Side-chain swaps in a minibinder against a DUF1877 domain-containing protein

The target is a DUF1877 domain-containing protein from Subtercola boreus.

Target sequence: MPLDAIYTAVRDDILTEIRGLAEDELTERVFALSEIDHAPELHLSTSWDGLHFLLSGTSARGALPAGSALSEGIVGAERLWGGGVNWVAATSRQSLPTVLSALSAVEPSRLSQAFEPHLFRRAGIYPVSGWSDRAISDALPLYLERLDSLIRFYSEVVAEGGNVIVEVG

Starting minibinder: SRLDKLEVKIKRTAKVIAQAFARLVRAINNGSSPKKADSLRARLIAYIRLFMAKLAEKYRLLSQ

Modelled complex:
């Protein structure tokens, strides 16, 4: 089964509720944000690890809570549950503008210049670590598109005074 | 793509079905009240209905 990242916008009261939940309640509540509440959401699909590596130079799977603003933009600022390849994290309304600003300052041309497929493979980046250099190179336009989509999503959430929940897995 | 998003949602719905089923089984085995068991059963059924609806949508997209 593919490992995916989904980002969901939530109001303050919903974030407070979510912070109080145990694991099985938490994942079910996050499911309900999408399926019952129809909250605004963004999918990075399987691109989360590669995008994190492109932005921060490390795999998202090894990211520590409260890392750099670029890392937090992918993995979330506050880990609520889990680790490794399955987790739920939050980025509060107070933190989100700083994260958005960091992501928005990234120059896509500099990412393209720094992009080296063999480094993705050496770092064991999901899911591309077993791919040829050509196949990994073909993913670069998708990573850049995903970054742009994430910036737009965060801009909308900031504008509405919301918070973000990310679920990876 | 629209189909890719649907596949992710199908996967995540299956996950919550498994969790809801396990919770119902534990409640029955622990002798929980009939009211609690009925509530857990209703949640499980609701998630199964969501899952079946997503499968129907997947079939519809594949037949286009």
């Amino acid at each position: 089964m593919p490992l995916d990242a989904i980002y969901t916008a939530v109001r303050d009261d919903i974030l407070t509720e979510i912070r109080g939940l145990a694991e099985d309640e938490l994942t079910e509540r996050v499911f309900a944000l999408s399926e019952i509440d129809h909250a605004p959401e963004l999918h990075l699909s399987t691109s989360w690890d590669g995008l994190h590596f492109l932005l921060s130079g490390t795999s998202a799977r090894g990211a520590l809570p409260a890392g750099s603003a670029l890392s937090e933009g992918i993995v979330g600022a506050e880990r609520l549950w889990g680790g490794g390849v399955n987790w739920v994290a939050a980025t509060s309304r107070q933190s989100l503008p700083t994260v958005l600003s960091a992501l928005s300052a990234v120059e896509p041309s500099r990412l393209s210049q720094a992009f080296e497929p063999h480094l993705f493979r050496r770092a064991g980046i999901y899911p591309v670590s077993g791919w040829s250099d050509r196949a990994i190179s073909d993913a670069l336009p998708l990573y850049l598109e995903r970054l742009d989509s994430l910036i737009r999503f965060y801009s909308e959430v900031v504008a509405e005074g919301g918070n973000v929940i990310v679920e990876v897995g | 793509s629209r189909l890719d998003k649907l596949e992710v949602k199908i996967k995540r719905t299956a996950k919550v079905i498994a969790q809801a089923f396990a919770r119902l089984v534990r409640a029955i085995n622990n002798g929980s009240s009939p009211k609690k068991a009925d509530s857990l059963r209703a949640r499980l059924i609701a998630y199964i209905r969501l899952f079946m609806a997503k499968l129907a949508e997947k079939y519809r997209l594949l037949s286009q």

All structures here are computed, and so is every verdict on whether binding rises, falls or holds; nothing was measured.

Step 1. K11R/R12Y/R43N is predicted to weaken binding greatly relative to the starting design, which remains the incumbent. In that design, binder Lys11, Arg12 and Arg43 form salt bridges with target Asp4, Glu167 and Glu28, respectively. The variant has no reliable placement on the target. Removing two positive charges from an acidic interface may be responsible, but the swaps cannot be judged separately here.

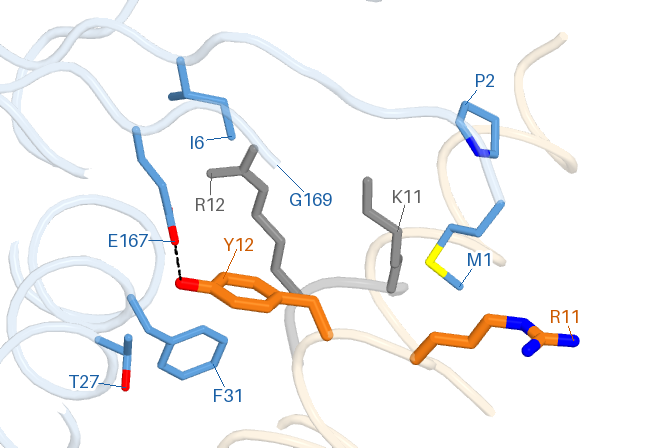
R12Y and K11R near target Met1, Pro2, Ile6 and Glu167, with old side chains gray, new ones orange and target residues blue. Throughout, dashed lines are the polar contacts of just the one model drawn; the description keeps to bonds found in a majority of the models.

Step 2. The K54Y variant is expected to be a much weaker binder. Lys54, on the binder's second helix, pairs with target Glu35, and tyrosine has no charge to sustain that salt bridge. The modelled complex becomes uncertain, suggesting that the charge matters or that the ring fits poorly.

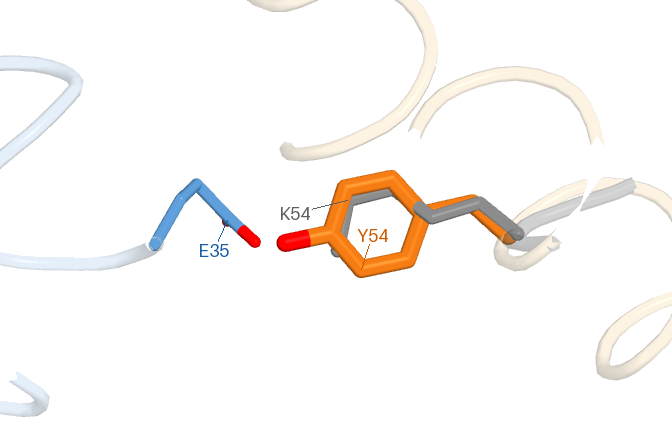
K54Y beside target Glu35, with the variant overlaid on the earlier design's pose.

Step 3. V16F brings a large predicted loss of binding. Val16, on the binder's first helix, rests against target Phe31, and phenylalanine reaches Thr27 and Glu28 as well. However, binder Lys11 and Arg12 lose backbone hydrogen bonds to target Gly169 and Glu167. The rigid ring may win local contact by disturbing the fit further along the helix.

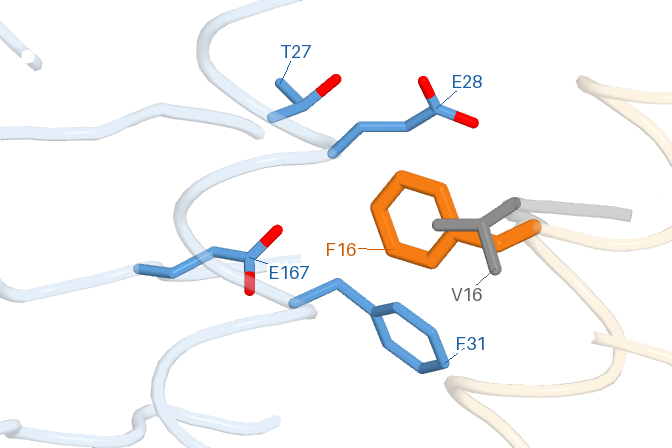
V16F with target Thr27, Glu28, Phe31 and Glu167.

Step 4. With K5R/V16I/Y47Q, predicted binding is again far weaker. In the incumbent, Lys5 touches target His43, while Val16 and Tyr47 both lie against target Phe31 and Tyr47 hydrogen-bonds to Glu28. No trustworthy pose emerges for the variant. Altering two partners of Phe31 at once is a plausible cause, though unproven.

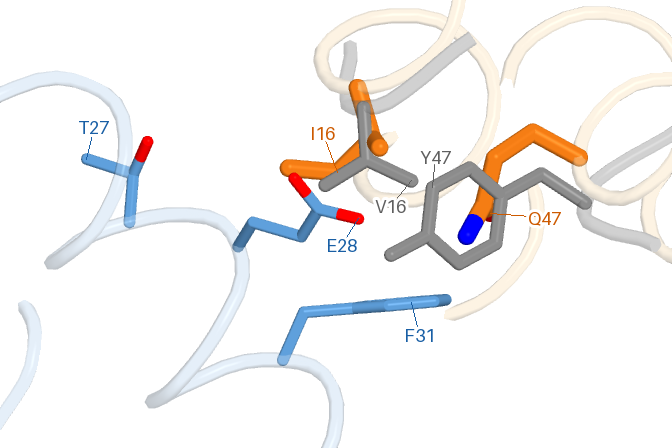
V16I and Y47Q with target Thr27, Glu28 and Phe31.

Step 5. K11R/R12A/R23Q is predicted to weaken binding. Arg11 keeps the salt bridge to target Asp4, but Ala12 only touches Phe31, giving up arginine's contacts with Asp4, Ile6 and Glu167. Gln23 merely grazes target Asp24 and Glu28, both formerly salt-bridged, and binder Lys15 also lets go of Glu167. Lost charge pairing probably contributes to the decline.

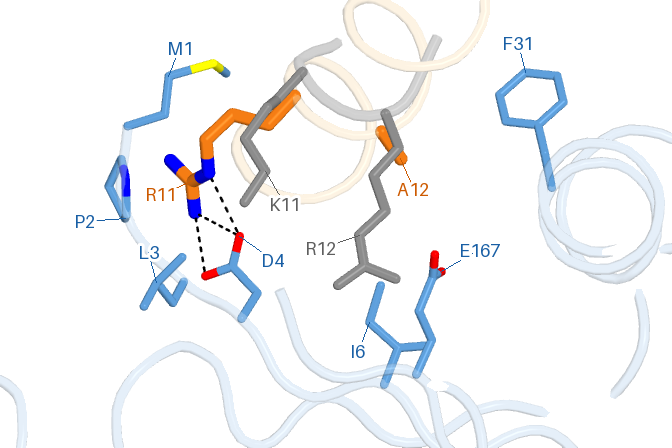
K11R and R12A with target residues including Asp4, Ile6, Phe31 and Glu167.

Step 6. K5H/Q19K/R23P is expected to leave binding about unchanged, and the incumbent stays. His5 touches target His43 as lysine did. Pro23 makes no lasting contact, but Lys19, replacing a glutamine hydrogen-bonded to target Thr27, forms salt bridges with target Glu23 and Asp24. The new charge may compensate for the one removed a helical turn away.

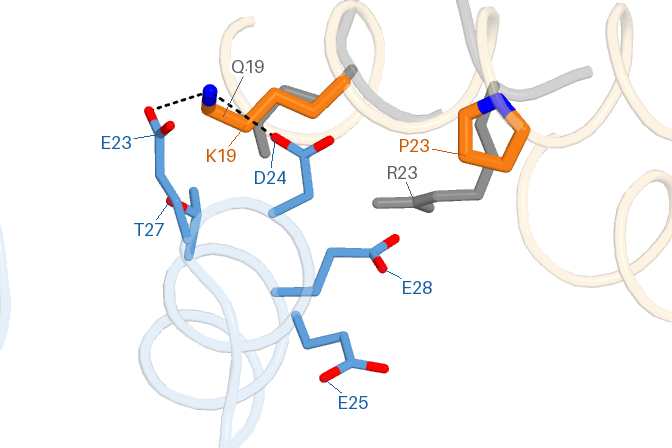
Q19K and R23P with target Glu23, Asp24, Glu25, Thr27 and Glu28.

Step 7. A much weaker binder is expected from K9H/K11Y/R43H. The original side chains pair with target Glu41, Asp4 and Glu28, respectively, whereas all the replacements are largely neutral rings. The variant cannot be placed with confidence, which fits a need for positive charge without showing which position matters most.

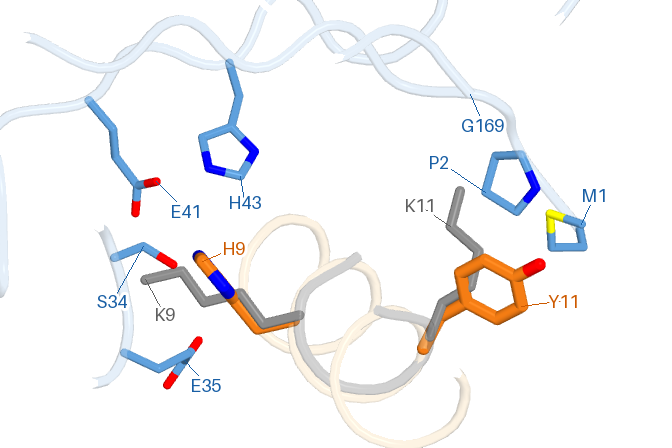
K9H and K11Y with target residues including Met1, Pro2, Glu41 and His43.

Step 8. V16M is predicted to strengthen binding and becomes the incumbent. Methionine retains valine's contact with target Phe31 and extends to Glu28. Binder Val8 gains contact with target His43, and Arg23 lies closer against Asp24, although Lys15 loses its salt bridge to Glu167. A flexible, nonpolar chain may fill this space more comfortably than the phenylalanine of step 3.

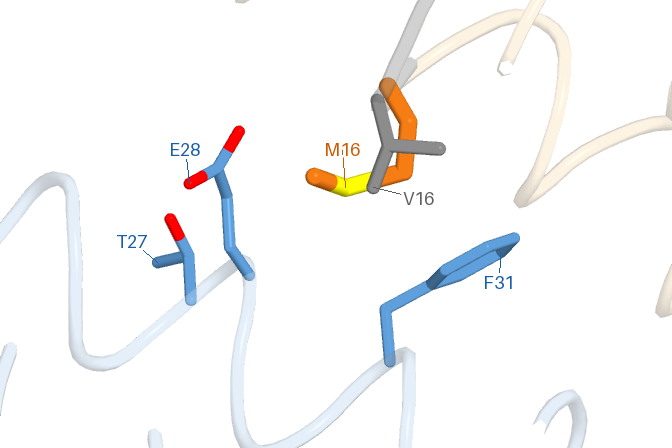
V16M with target Thr27, Glu28 and Phe31.

Step 9. V8P/K11L/Y47F is expected to be a far weaker binder than the new incumbent. Val8 covers target Asp4, Ile6 and His43, whereas proline, which tends to distort helices, only brushes His43. Leu11 loses the Asp4 salt bridge and the hydrogen bond to target Pro2. Phe47 stays against Phe31 but lacks the hydroxyl that bonded to Glu28. Binder Arg12 gains a salt bridge to Glu41 while losing its backbone hydrogen bonds. Any of the swaps could contribute.

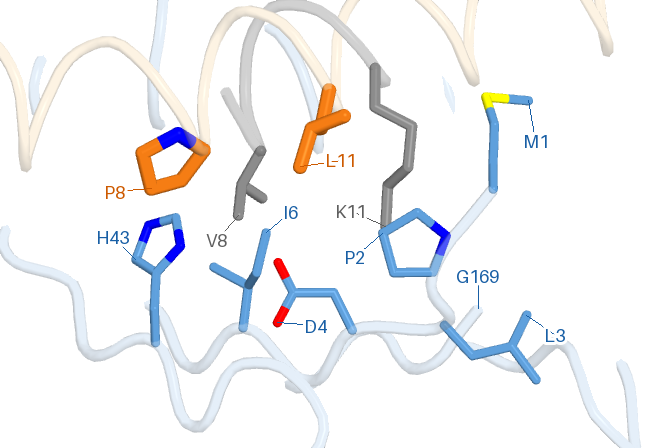
K11L and V8P with target residues including Pro2, Asp4, Ile6 and His43.

Step 10. M16Q sharply weakens predicted binding. Methionine lies across target Glu28 and Phe31; with glutamine, no dependable pose is found. Since the two side chains are similar in length, the likely problem is a polar amide where the Phe31 ring favors a nonpolar partner.

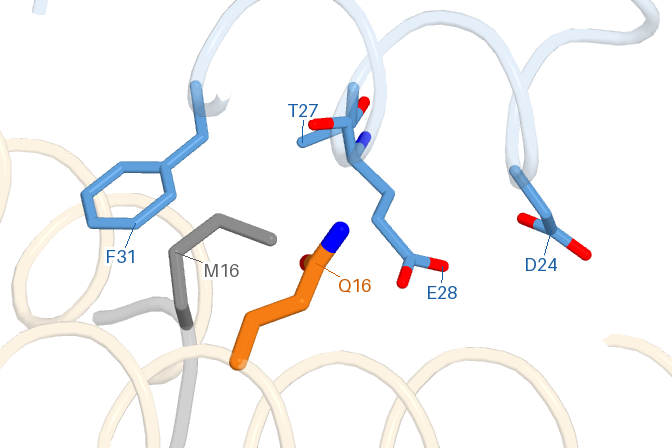
M16Q with target Asp24, Thr27, Glu28 and Phe31.

Step 11. K11Q, too, is predicted to weaken binding greatly. Lysine touches target Met1, hydrogen-bonds to the Pro2 backbone and pairs with Asp4, while glutamine only leans on Pro2. Binder Lys5 also leaves His43, and Arg12 loses its backbone hydrogen bonds. This single swap suggests that a long, positive side chain at position 11 steadies this end of the interface.

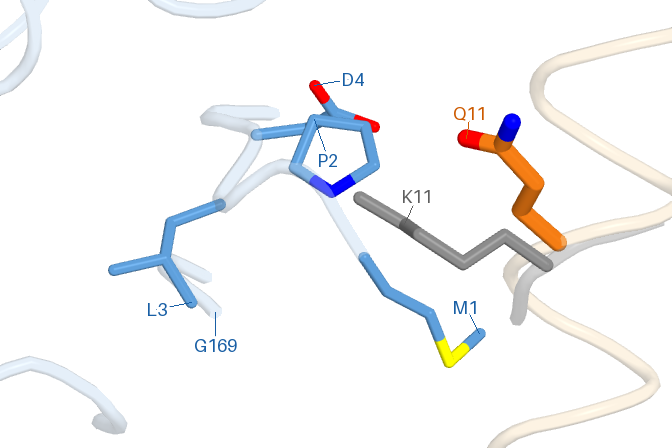
K11Q with target Met1, Pro2, Leu3, Asp4 and Gly169.

Step 12. K5Y/K11R/L50M is expected to be a stronger binder and takes over as incumbent, retaining Met16. Tyr5 keeps the contact with target His43 and adds a hydrogen bond to Glu41. Arg11 preserves the Asp4 salt bridge, and Met50, like leucine, touches target Phe31 and Glu35. Binder Val8 now reaches Ser45 and Lys9 pairs with Glu35, although Arg12 gives up its backbone hydrogen bonds. No swap can take sole credit, but arginine is evidently compatible with position 11.

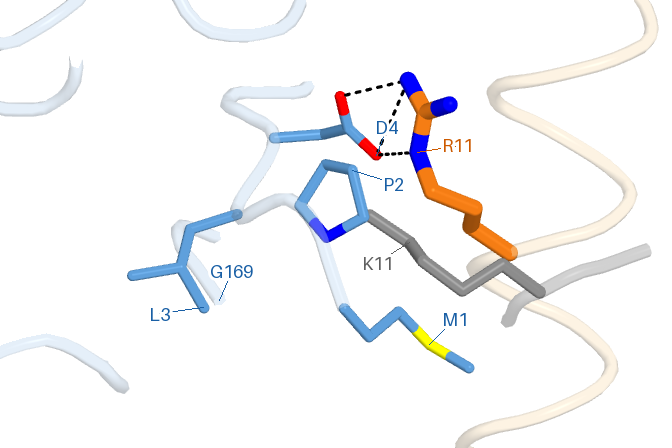
K11R with target Met1, Pro2, Leu3, Asp4 and Gly169.

Step 13. Predicted binding falls steeply with K9Y/R12G/R26Y. In the incumbent, Lys9 bridges target Glu35 and Glu41, Arg12 bridges Glu41 and Glu167, and Arg26 pairs with Asp24. All three charges disappear, and glycine may also loosen the helix. The variant's position on the target is unresolved, so these explanations remain inferences.

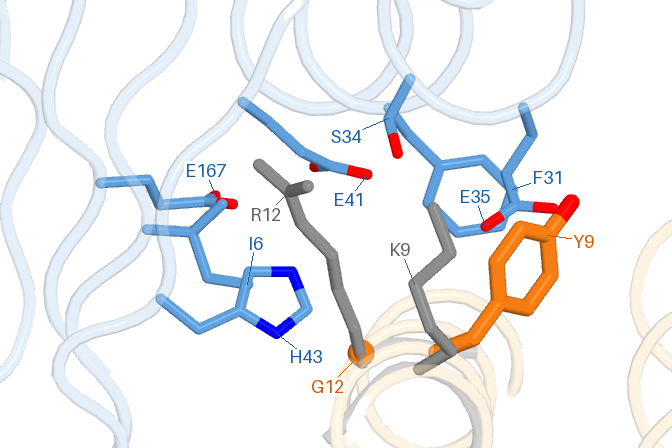
K9Y and R12G near target Glu35, Glu41 and Glu167, with the variant overlaid on the earlier design's pose.

Step 14. R12Y/K15R/A20V is expected to be a much weaker binder. Besides its salt bridges, the incumbent's Arg12 lies against target Ile6 and Phe31. Lys15 hydrogen-bonds to the backbone of target Pro2 and Gly169, while Ala20 has no stable contact. The variant yields no convincing pose, and the swaps' separate effects are unclear.

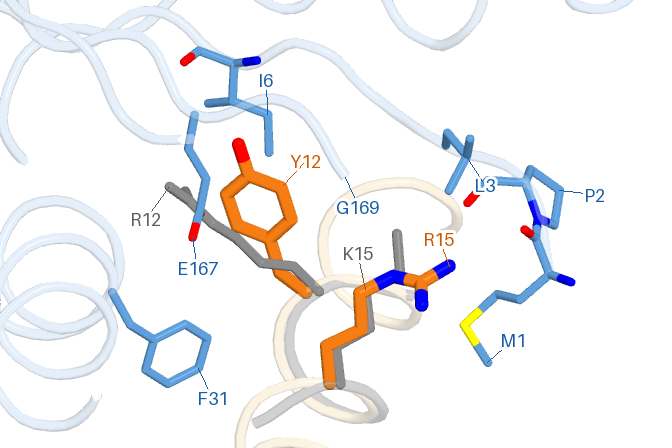
R12Y and K15R near target Pro2, Ile6, Glu167 and Gly169, with the variant overlaid on the earlier design's pose.

Step 15. R12Y alone is predicted to weaken binding greatly, again leaving the pose uncertain. Tyrosine might cover target Ile6 and Phe31, but it cannot reproduce arginine's salt bridges to Glu41 and Glu167. This swap would suffice to explain step 14 and may have contributed to step 1.

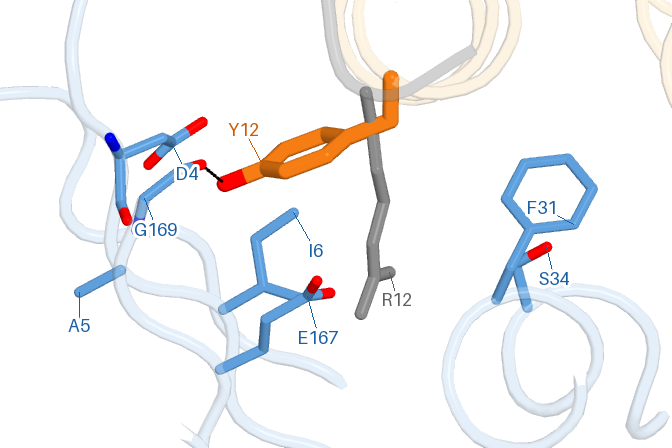
R12Y with target residues including Ile6, Phe31 and Glu167.

Step 16. D4E makes little difference to predicted binding and is not kept. The binder's Asp4 has no persistent contact, whereas the longer glutamate hydrogen-bonds to target Ser45 and forms a salt bridge with Arg146. The contacts do not explain why these additions bring no gain.

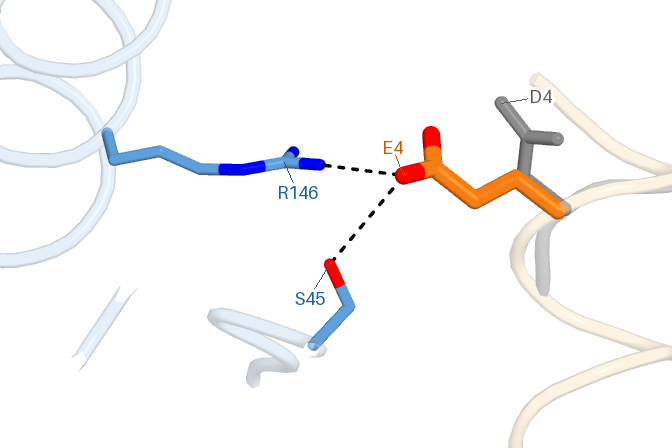
Binder swap D4E with target Ser45 and Arg146.

The best design overall is the incumbent from step 12, carrying K5Y/K11R/V16M/L50M. It is expected to be a much stronger binder than the starting design, and its interface is modelled with confidence.

Final sequence: SRLDYLEVKIRRTAKMIAQAFARLVRAINNGSSPKKADSLRARLIAYIRMFMAKLAEKYRLLSQ

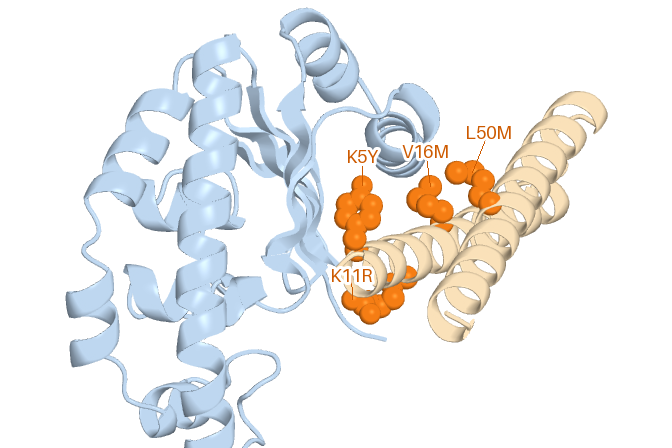
The final complex, with the target pale blue, the binder pale orange and side chains that differ from the start as orange spheres.

For this target, the predictions favor positive side chains arranged around a nonpolar contact with Phe31. Single swaps give the firmest support to lysine or arginine at binder position 11 for target Asp4, arginine at 12 for Glu41 and Glu167, and lysine at 54 for Glu35. At position 16 they favor flexible, nonpolar methionine, which joins binder Thr13, Tyr47 and Met50 around target Phe31.

Evidence from combined swaps is less direct, but is consistent with tyrosine at binder position 5 by target Glu41 and His43, valine at 8 against Ile6, and positive charges at 9 and 43 facing Glu41 and Glu28. The charge facing target Asp24 appears movable between binder positions 23 and 19. The predictions argue against neutral replacements at 11, 12 or 54, phenylalanine or glutamine at 16, and removing several salt bridges at once. Extra contacts alone, as with V16F and D4E, do not ensure stronger predicted binding.